A nanobody against a RelE/ParE family toxin from Shewanella algae

Our target is a RelE/ParE family toxin from a type II toxin-antitoxin system of Shewanella algae. The site we are looking at is mostly helical, with a short stretch of strand.

Target sequence: MNMNYSVVWEDDGVSDRLQHIEHLFENAGEAVAVKANNKVSSATDLLSASPYMGVGWSGKGRRLNIPALKISLFYSVDDEMKEVRISRMLHNSIRL

Starting nanobody: QVQLQESGGGLVQAGGSLRLSCAASGRTFRPFQMGWFRQAPGKEREFVAAIHVIIDFKYDADSVKGRFAISRDNAKNTVYLQMNSLKPEDTAVYYCAAVDSATAIIGRYEPGYWGQGTQVTVSS

Co-folded model of the target and the binder:
């Protein structure tokens, strides 16, 4: 039995992800951008199966680092709806 | 010159399904994102769903989550909106939209290209 959570990208997270991909597209090319996007998808697949694998962050929020991209996903877990809600995707040099 | 042509609208009973298509044409048109908006009478136009043409990423409005699915066929420069479990409140004119900028967020930024719209009417 697999009790995977749905992954939901909130508007700011969508914006962050699209900006990251555009940056790579402009500066490193389409192939690099596609590979980076696949790594983000792989990370959210892990969160879908293990919502609490990230570390605690500011209140009820959680953070998952993606070292290969030097970015972090900021998210919350809604156990009632079985959702992982991605609120931000930020480069590790940026503090909230 | 870029043109977006919607098709697949019509009248359907509540609980039914429809599939909308949006074909993009133009000699050099290569959008980064395509998507759908809708406008019911007397209401503001609202975002429905969008898909990135280059990467595997799509996003939709909470009001249609789980019921509508966006997809694409890049060989035909076409996106589709599969609408299932339709409700009377889904009644609207559905507009295809496109953005030729990779950074524009179609649900948050005004798209540069619009189709003429196709009517979807869901009867109770």
């Amino acid at each position: 039995m697999n009790m995977n959570y749905s992954v939901v990208w909130e508007d700011d997270g969508v914006s962050d992800r699209l900006q990251h991909i555009e940056h790579l597209f402009e500066n490193a090319g389409e192939a690099v951008a596609v590979k980076a996007n696949n790594k983000v998808s792989s990370a959210t697949d892990l969160l879908s199966a293990s919502p609490y694998m990230g570390v605690g962050w500011s209140g009820k929020g959680r953070r998952l680092n993606i070292p290969a991209l030097k970015i972090s996903l900021f998210y919350s877990v809604d156990d009632e709806m079985k959702e992982v809600r991605i609120s931000r995707m930020l480069h590790n040099s940026i503090r909230l | 010159q870029v043109q977006l042509q919607e098709s697949g609208g019509g009248l359907v009973q509540a609980g039914g399904s429809l599939r909308l298509s949006c074909a993009a044409s133009g000699r050099t048109f290569r959008p980064f994102q395509m998507g759908w908006f809708r406008q019911a009478p007397g209401k503001e136009r609202e975002f429905v769903a969008a898909i990135h043409v280059i990467i595997d990423f799509k996003y939709d409005a909470d009001s249609v989550k789980g019921r509508f699915a966006i997809s694409r066929d890049n060989a035909k420069n076409t996106v589709y909106l599969q609408m299932n479990s339709l409700k009377p409140e889904d009644t609207a004119v559905y507009y295809c939209a496109a953005v030729d900028s990779a950074t524009a967020i179609i649900g948050r930024y005004e798209p540069g290209y619009w189709g003429q719209g196709t009517q979807v009417t869901v009867s109770s």

Numbering runs sequentially along each chain, without an antibody scheme. The target offers hydrophobic side chains, including Trp9, Val14, Leu18, Ile21, Phe25 and Val34, among charged ones such as Asp11, Arg17, Glu22 and Glu26. All structures and binding outcomes here are computed predictions, not measurements. We compare each variant with the reference, the best design so far, beginning with the starting nanobody.

1. We begin with F57H in CDR2 and T103I in CDR3, a pair predicted to weaken binding. The binder's Phe57 lies against target Trp9, Val14, Arg17 and Leu18, whereas the smaller, more polar histidine keeps only Val14. Ile103 meets target Glu22 just as threonine does. The lost packing at 57 is a plausible cause, but the pose also shifts, and we cannot separate the two mutations. We keep the starting design.

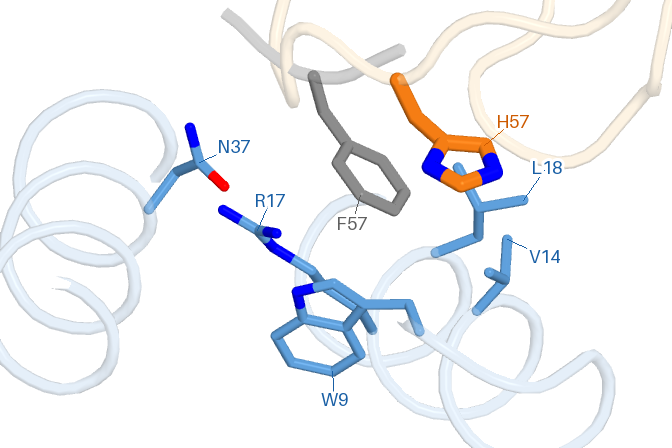
F57H is shown with target Trp9, Val14, Arg17 and Leu18, with the old side chain in gray, the new one in orange and target residues in blue. The close-ups each come from a single predicted structure, whose polar contacts are dashed; the description keeps to bonds found in a majority of the models.

2. With I54V in CDR2 and I105Y in CDR3, predicted affinity stays about the same. Valine preserves the contacts of Ile54 with target Phe25 and Glu30. Tyr105 keeps target Ser15, gives up Leu18, reaches Val14 and hydrogen bonds to Asp11, while binder Arg30 gains a salt bridge to target Glu30. These polar contacts may only repay the cost of displacing water. Neither mutation is kept.

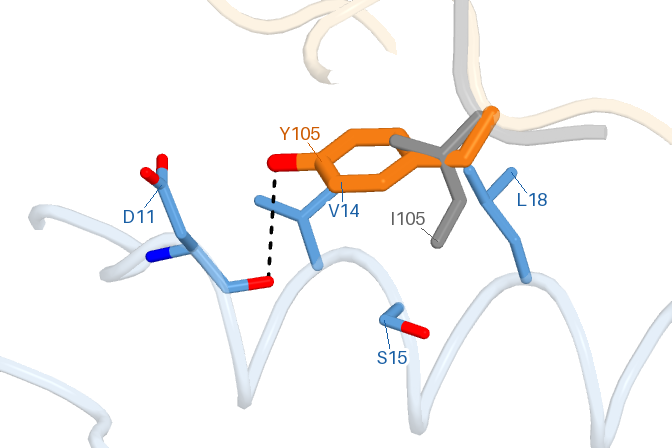
I105Y is shown with target Asp11, Val14, Ser15 and Leu18.

3. Next comes F32Y in CDR1, which is expected to leave affinity essentially unchanged. Phe32 rests against target Phe25, and tyrosine only grazes it. That suggests this particular ring contact contributes little. The reference stays as it is.

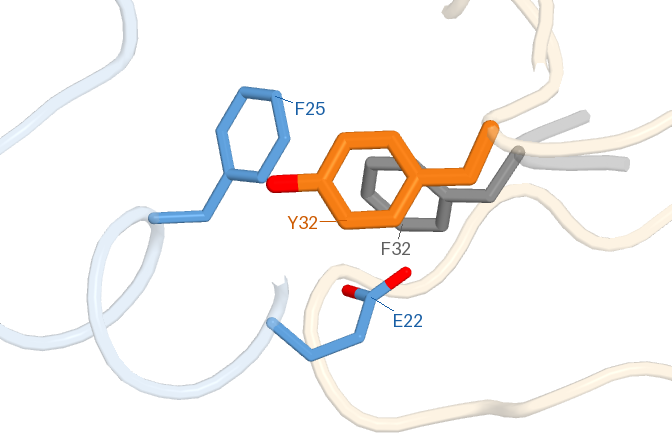
F32Y is shown with target Glu22 and Phe25.

4. The variant combining F32R and I105W is predicted to bind more tightly. Arg32 keeps the contact with target Phe25, lies along Glu22, and forms salt bridges with Glu22 and Glu26. Arginine suits such a surface, since its aliphatic stem can cover a ring while its charged tip reaches the acids. Trp105 only brushes target Leu18, where isoleucine sits against both Ser15 and Leu18. The salt bridges are the likelier explanation, though this pair does not isolate them. Both mutations enter the reference.

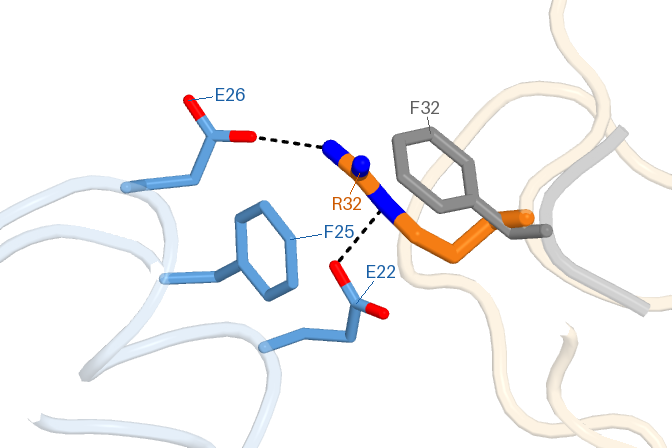
F32R is shown with target Glu22, Phe25 and Glu26.

5. Now take F57K and Y59D, both in CDR2: predicted affinity falls sharply. In the reference, both aromatic rings cover target Val14 and Leu18, and Phe57 also meets Arg17. The variant cannot be placed reliably on the target, so we have no new contacts to read. Putting charges over a hydrophobic patch is presumably costly. We discard both.

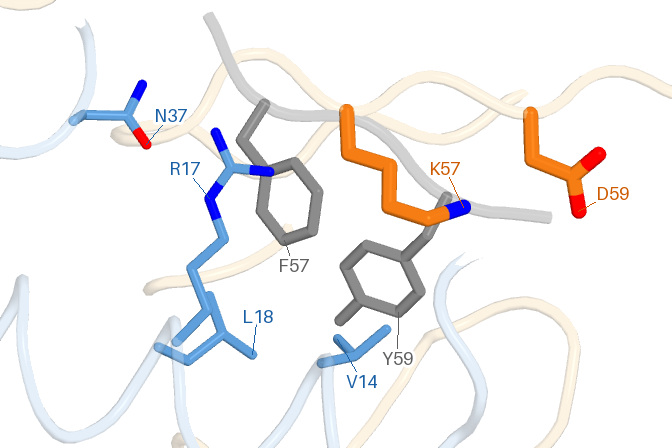
F57K and Y59D are shown with target Val14, Arg17 and Leu18.

6. R32K together with F57N is strongly disfavored by the calculation. No dependable binding geometry emerges, so we reason from chemistry. Lysine retains the positive charge that faces target Glu22 and Glu26, while asparagine removes the ring covering Val14, Arg17 and Leu18. The second change looks more disruptive, but we cannot clear lysine of a share. The reference holds.

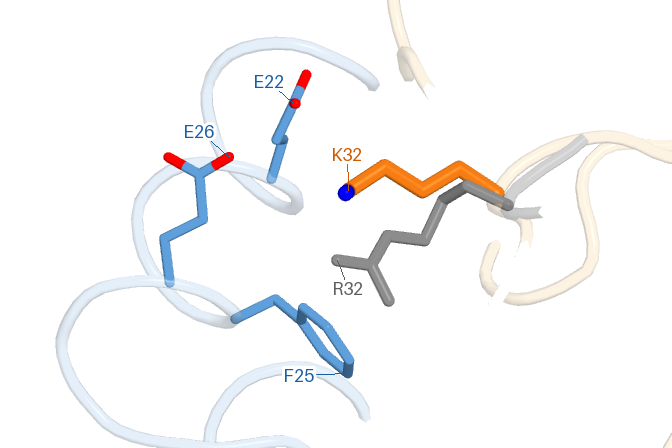
R32K is shown with target Glu22, Phe25 and Glu26.

7. In CDR3, I106E makes little difference to predicted binding. Ile106 contacts target Asp11 and Val14, whereas glutamate hardly reaches Asp11 and Ser15. Losing that packing and adding an acid near an acid has no evident cost, which suggests an exposed position at the rim. We retain isoleucine.

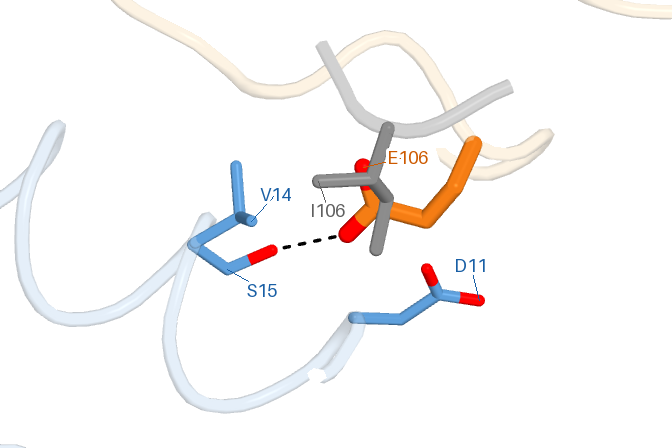
I106E is shown with target Asp11, Val14 and Ser15.

8. Here F57H appears on its own, and it is expected to reduce affinity. Histidine touches target Trp9 but leaves Val14, Arg17 and Leu18. Its neighbors adjust: binder His52 reaches target Leu18, and binder Ile54 picks up target Ile21 and takes over Val34 from binder Ile55. This time the loss belongs to position 57. A ring alone seems insufficient, and phenylalanine's size and hydrophobicity probably matter. Phe57 stays.

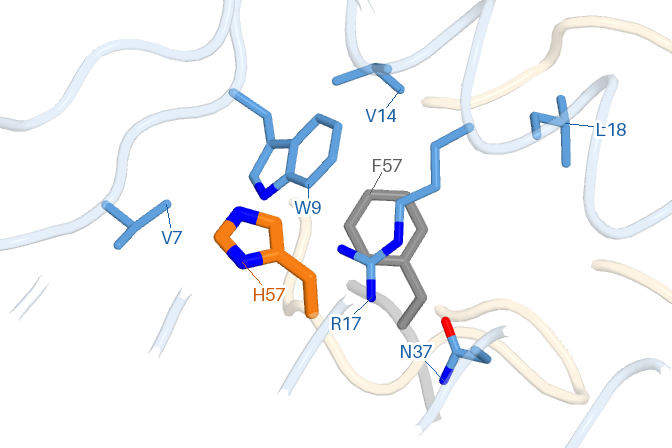
F57H is shown with target Trp9, Val14, Arg17, Leu18 and Asn37.

9. Pairing F57I with R108L in CDR3 is predicted to weaken binding greatly. In the reference, Arg108 only skims target Asp11 and Asp12, while Phe57 is well seated on Val14, Arg17 and Leu18. The variant yields no trustworthy complex. A branched side chain may be a poor substitute for a flat ring, though losing a positive charge near two acids could also matter. Neither mutation goes forward.

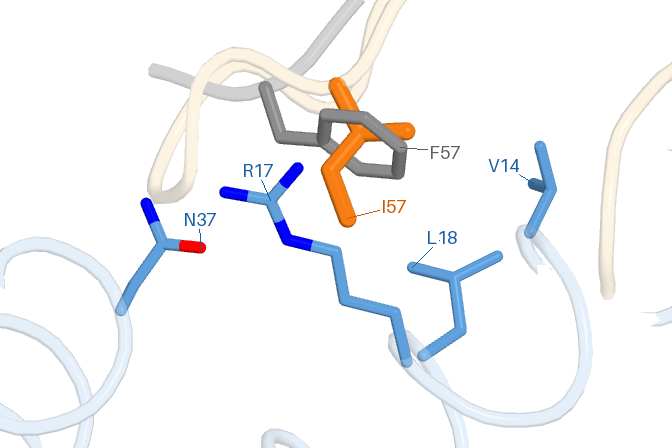
F57I is shown with target Val14, Arg17 and Leu18.

10. The variant with F57Q and Y59R is predicted to bind far more weakly. Both rings over target Val14 and Leu18 give way to flexible, polar side chains, and the nanobody's placement becomes uncertain. As in variant 5, the likely problem is lost hydrophobic cover, though we cannot apportion it between the positions. The reference is unchanged.

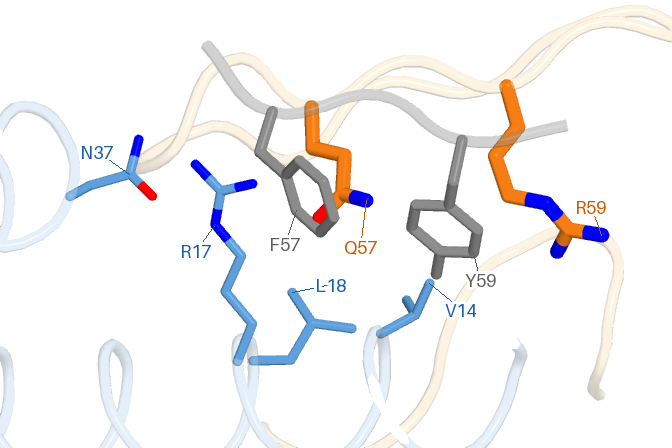
F57Q and Y59R are shown with target Val14, Arg17 and Leu18.

11. With Y59H alone, predicted affinity holds roughly steady. Histidine keeps tyrosine's contact with target Val14, loses Leu18 and adds a hydrogen bond to Asp11. Elsewhere, binder Ile55 reaches target Phe25, and binder Ala102 reaches target Glu26. The gains may offset the loss, and position 59 accepts histidine more readily than 57 does. We stay with tyrosine.

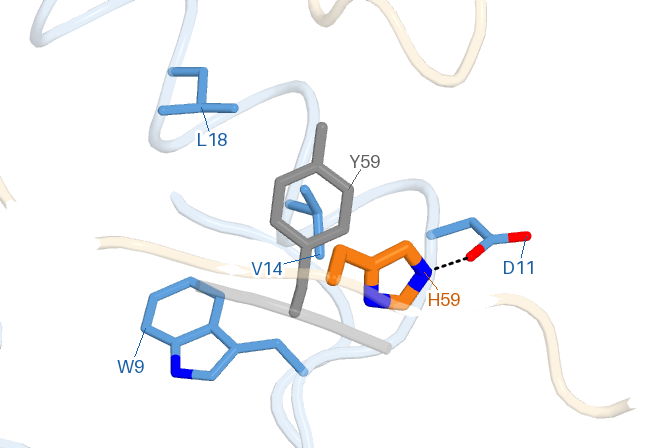
Y59H is shown with target Trp9, Asp11, Val14 and Leu18.

12. Back in CDR1, R32T is disfavored by the calculation. Short, neutral threonine still touches target Glu22, but the salt bridges to Glu22 and Glu26 disappear, along with the Phe25 contact. This single mutation supports a contribution from arginine itself, probably through both charge and reach. Arg32 remains.

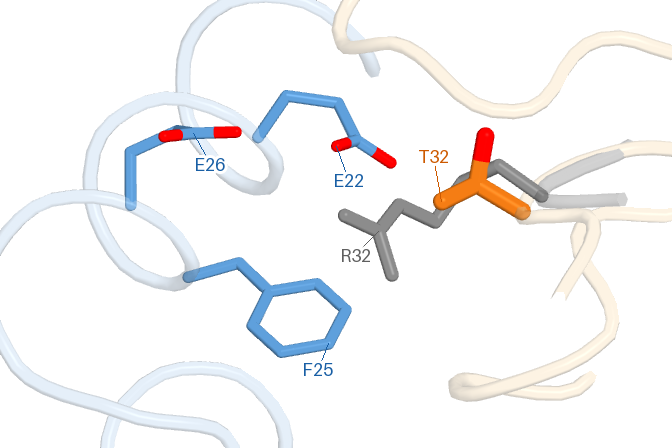
R32T is shown with target Glu22, Phe25 and Glu26.

13. Combining I54V and I55F in CDR2 leaves expected affinity about where it is. Val54 again preserves the contacts with target Phe25 and Glu30. Ile55 sits against target Ile21, Val34 and Asn37, and phenylalanine extends that footprint to Glu22, Phe25 and Ala33. There appears to be room for a ring, but touching more of the target brings no net predicted benefit in this pair. We adopt neither.

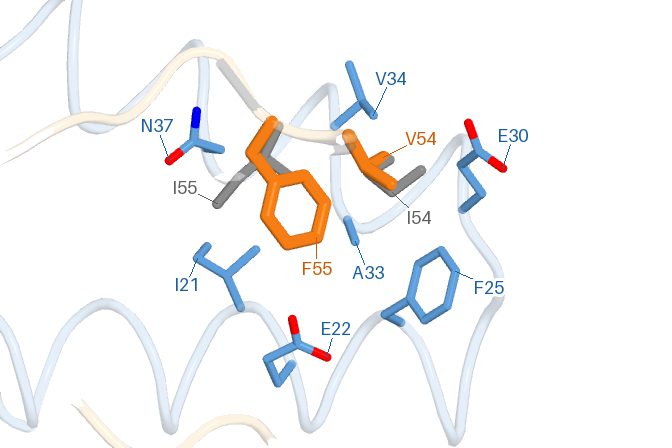
I55F and I54V are shown with target Ile21, Phe25, Glu30, Val34 and Asn37.

14. I55V is predicted to strengthen binding. Although smaller than isoleucine, valine keeps target Ile21, Val34 and Asn37 and adds Phe25, while binder His52 gains a contact with target Ile21. Reaching Phe25 is unlikely to be the whole explanation, because Phe55 reaches it too. Perhaps the compact side chain lets the loop settle more comfortably. This variant becomes the reference.

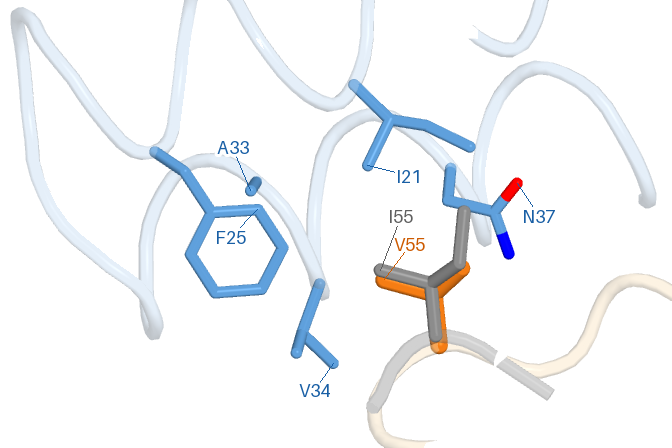
I55V is shown with target Ile21, Phe25, Val34 and Asn37.

15. The calculation is largely indifferent to I106H. In the current reference, Ile106 touches target Asp11, and histidine makes no consistent contact with the target. Together with the glutamate variant, this suggests that position 106 carries little of the interface. Isoleucine stays.

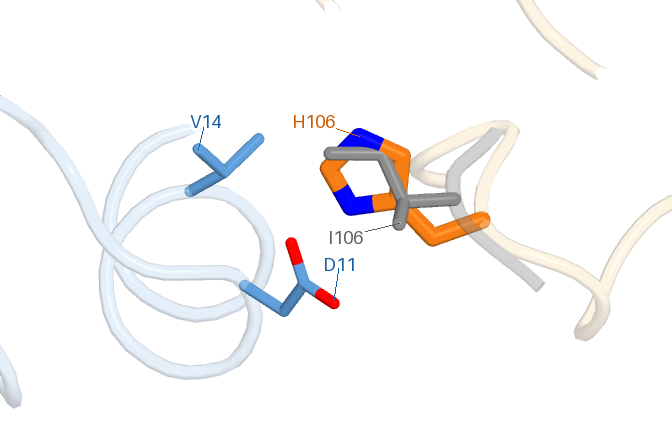
I106H is shown with target Asp11 and Val14.

16. F57E is expected to reduce affinity by a large margin. Glutamate forms a salt bridge with target Arg17 and a hydrogen bond to Asn37, but it abandons phenylalanine's packing against Trp9, Val14, Arg17 and Leu18. Binder Gln33 also loses target Leu18, and binder His52 moves from target Ile21 and Phe25 to Leu18. The new polar bonds apparently cannot replace the hydrophobic burial. We keep Phe57.

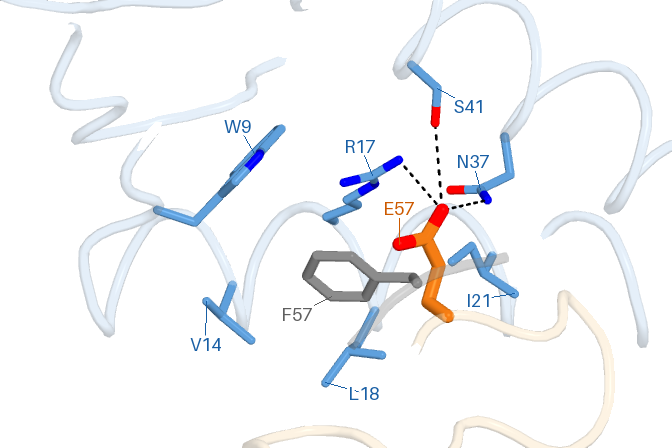
F57E is shown with target Trp9, Val14, Arg17, Leu18 and Asn37.

The best design overall is variant 14, which carries F32R, I55V and I105W. It is predicted to bind far more tightly than the starting nanobody, and its interface is modelled with confidence.

Final sequence: QVQLQESGGGLVQAGGSLRLSCAASGRTFRPRQMGWFRQAPGKEREFVAAIHVIVDFKYDADSVKGRFAISRDNAKNTVYLQMNSLKPEDTAVYYCAAVDSATAWIGRYEPGYWGQGTQVTVSS

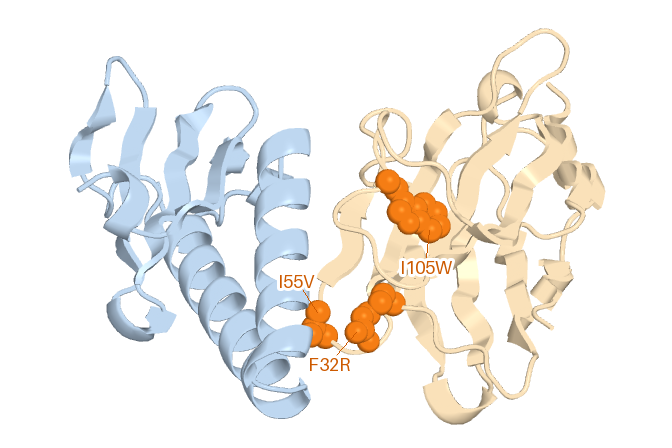
The whole final complex is shown with the target in pale blue, the binder in pale orange and the side chains that differ from the start as orange spheres.

So what does this target want? The predictions favor phenylalanine at binder position 57, covering target Trp9, Val14, Arg17 and Leu18. At 32 they favor arginine, long and positive, spanning target Phe25, Glu22 and Glu26. At 55 they favor a compact hydrophobic valine against target Ile21, Phe25, Val34 and Asn37. Binder Gln33, His52, Ile54 and Tyr59 supply the surrounding packing. The final model also has a backbone hydrogen bond between binder Asp56 and target Asn37, and a salt bridge between binder Arg108 and target Asp12, neither tested in isolation.

There is some latitude at binder positions 54, 59 and 106, and Trp105 has no demonstrated benefit of its own. The predictions argue against polar or charged replacements at 57, even one that pairs with target Arg17, and against a short, neutral residue at 32. They favor keeping the hydrophobic patch covered and placing positive charge where it reaches the acids alongside it.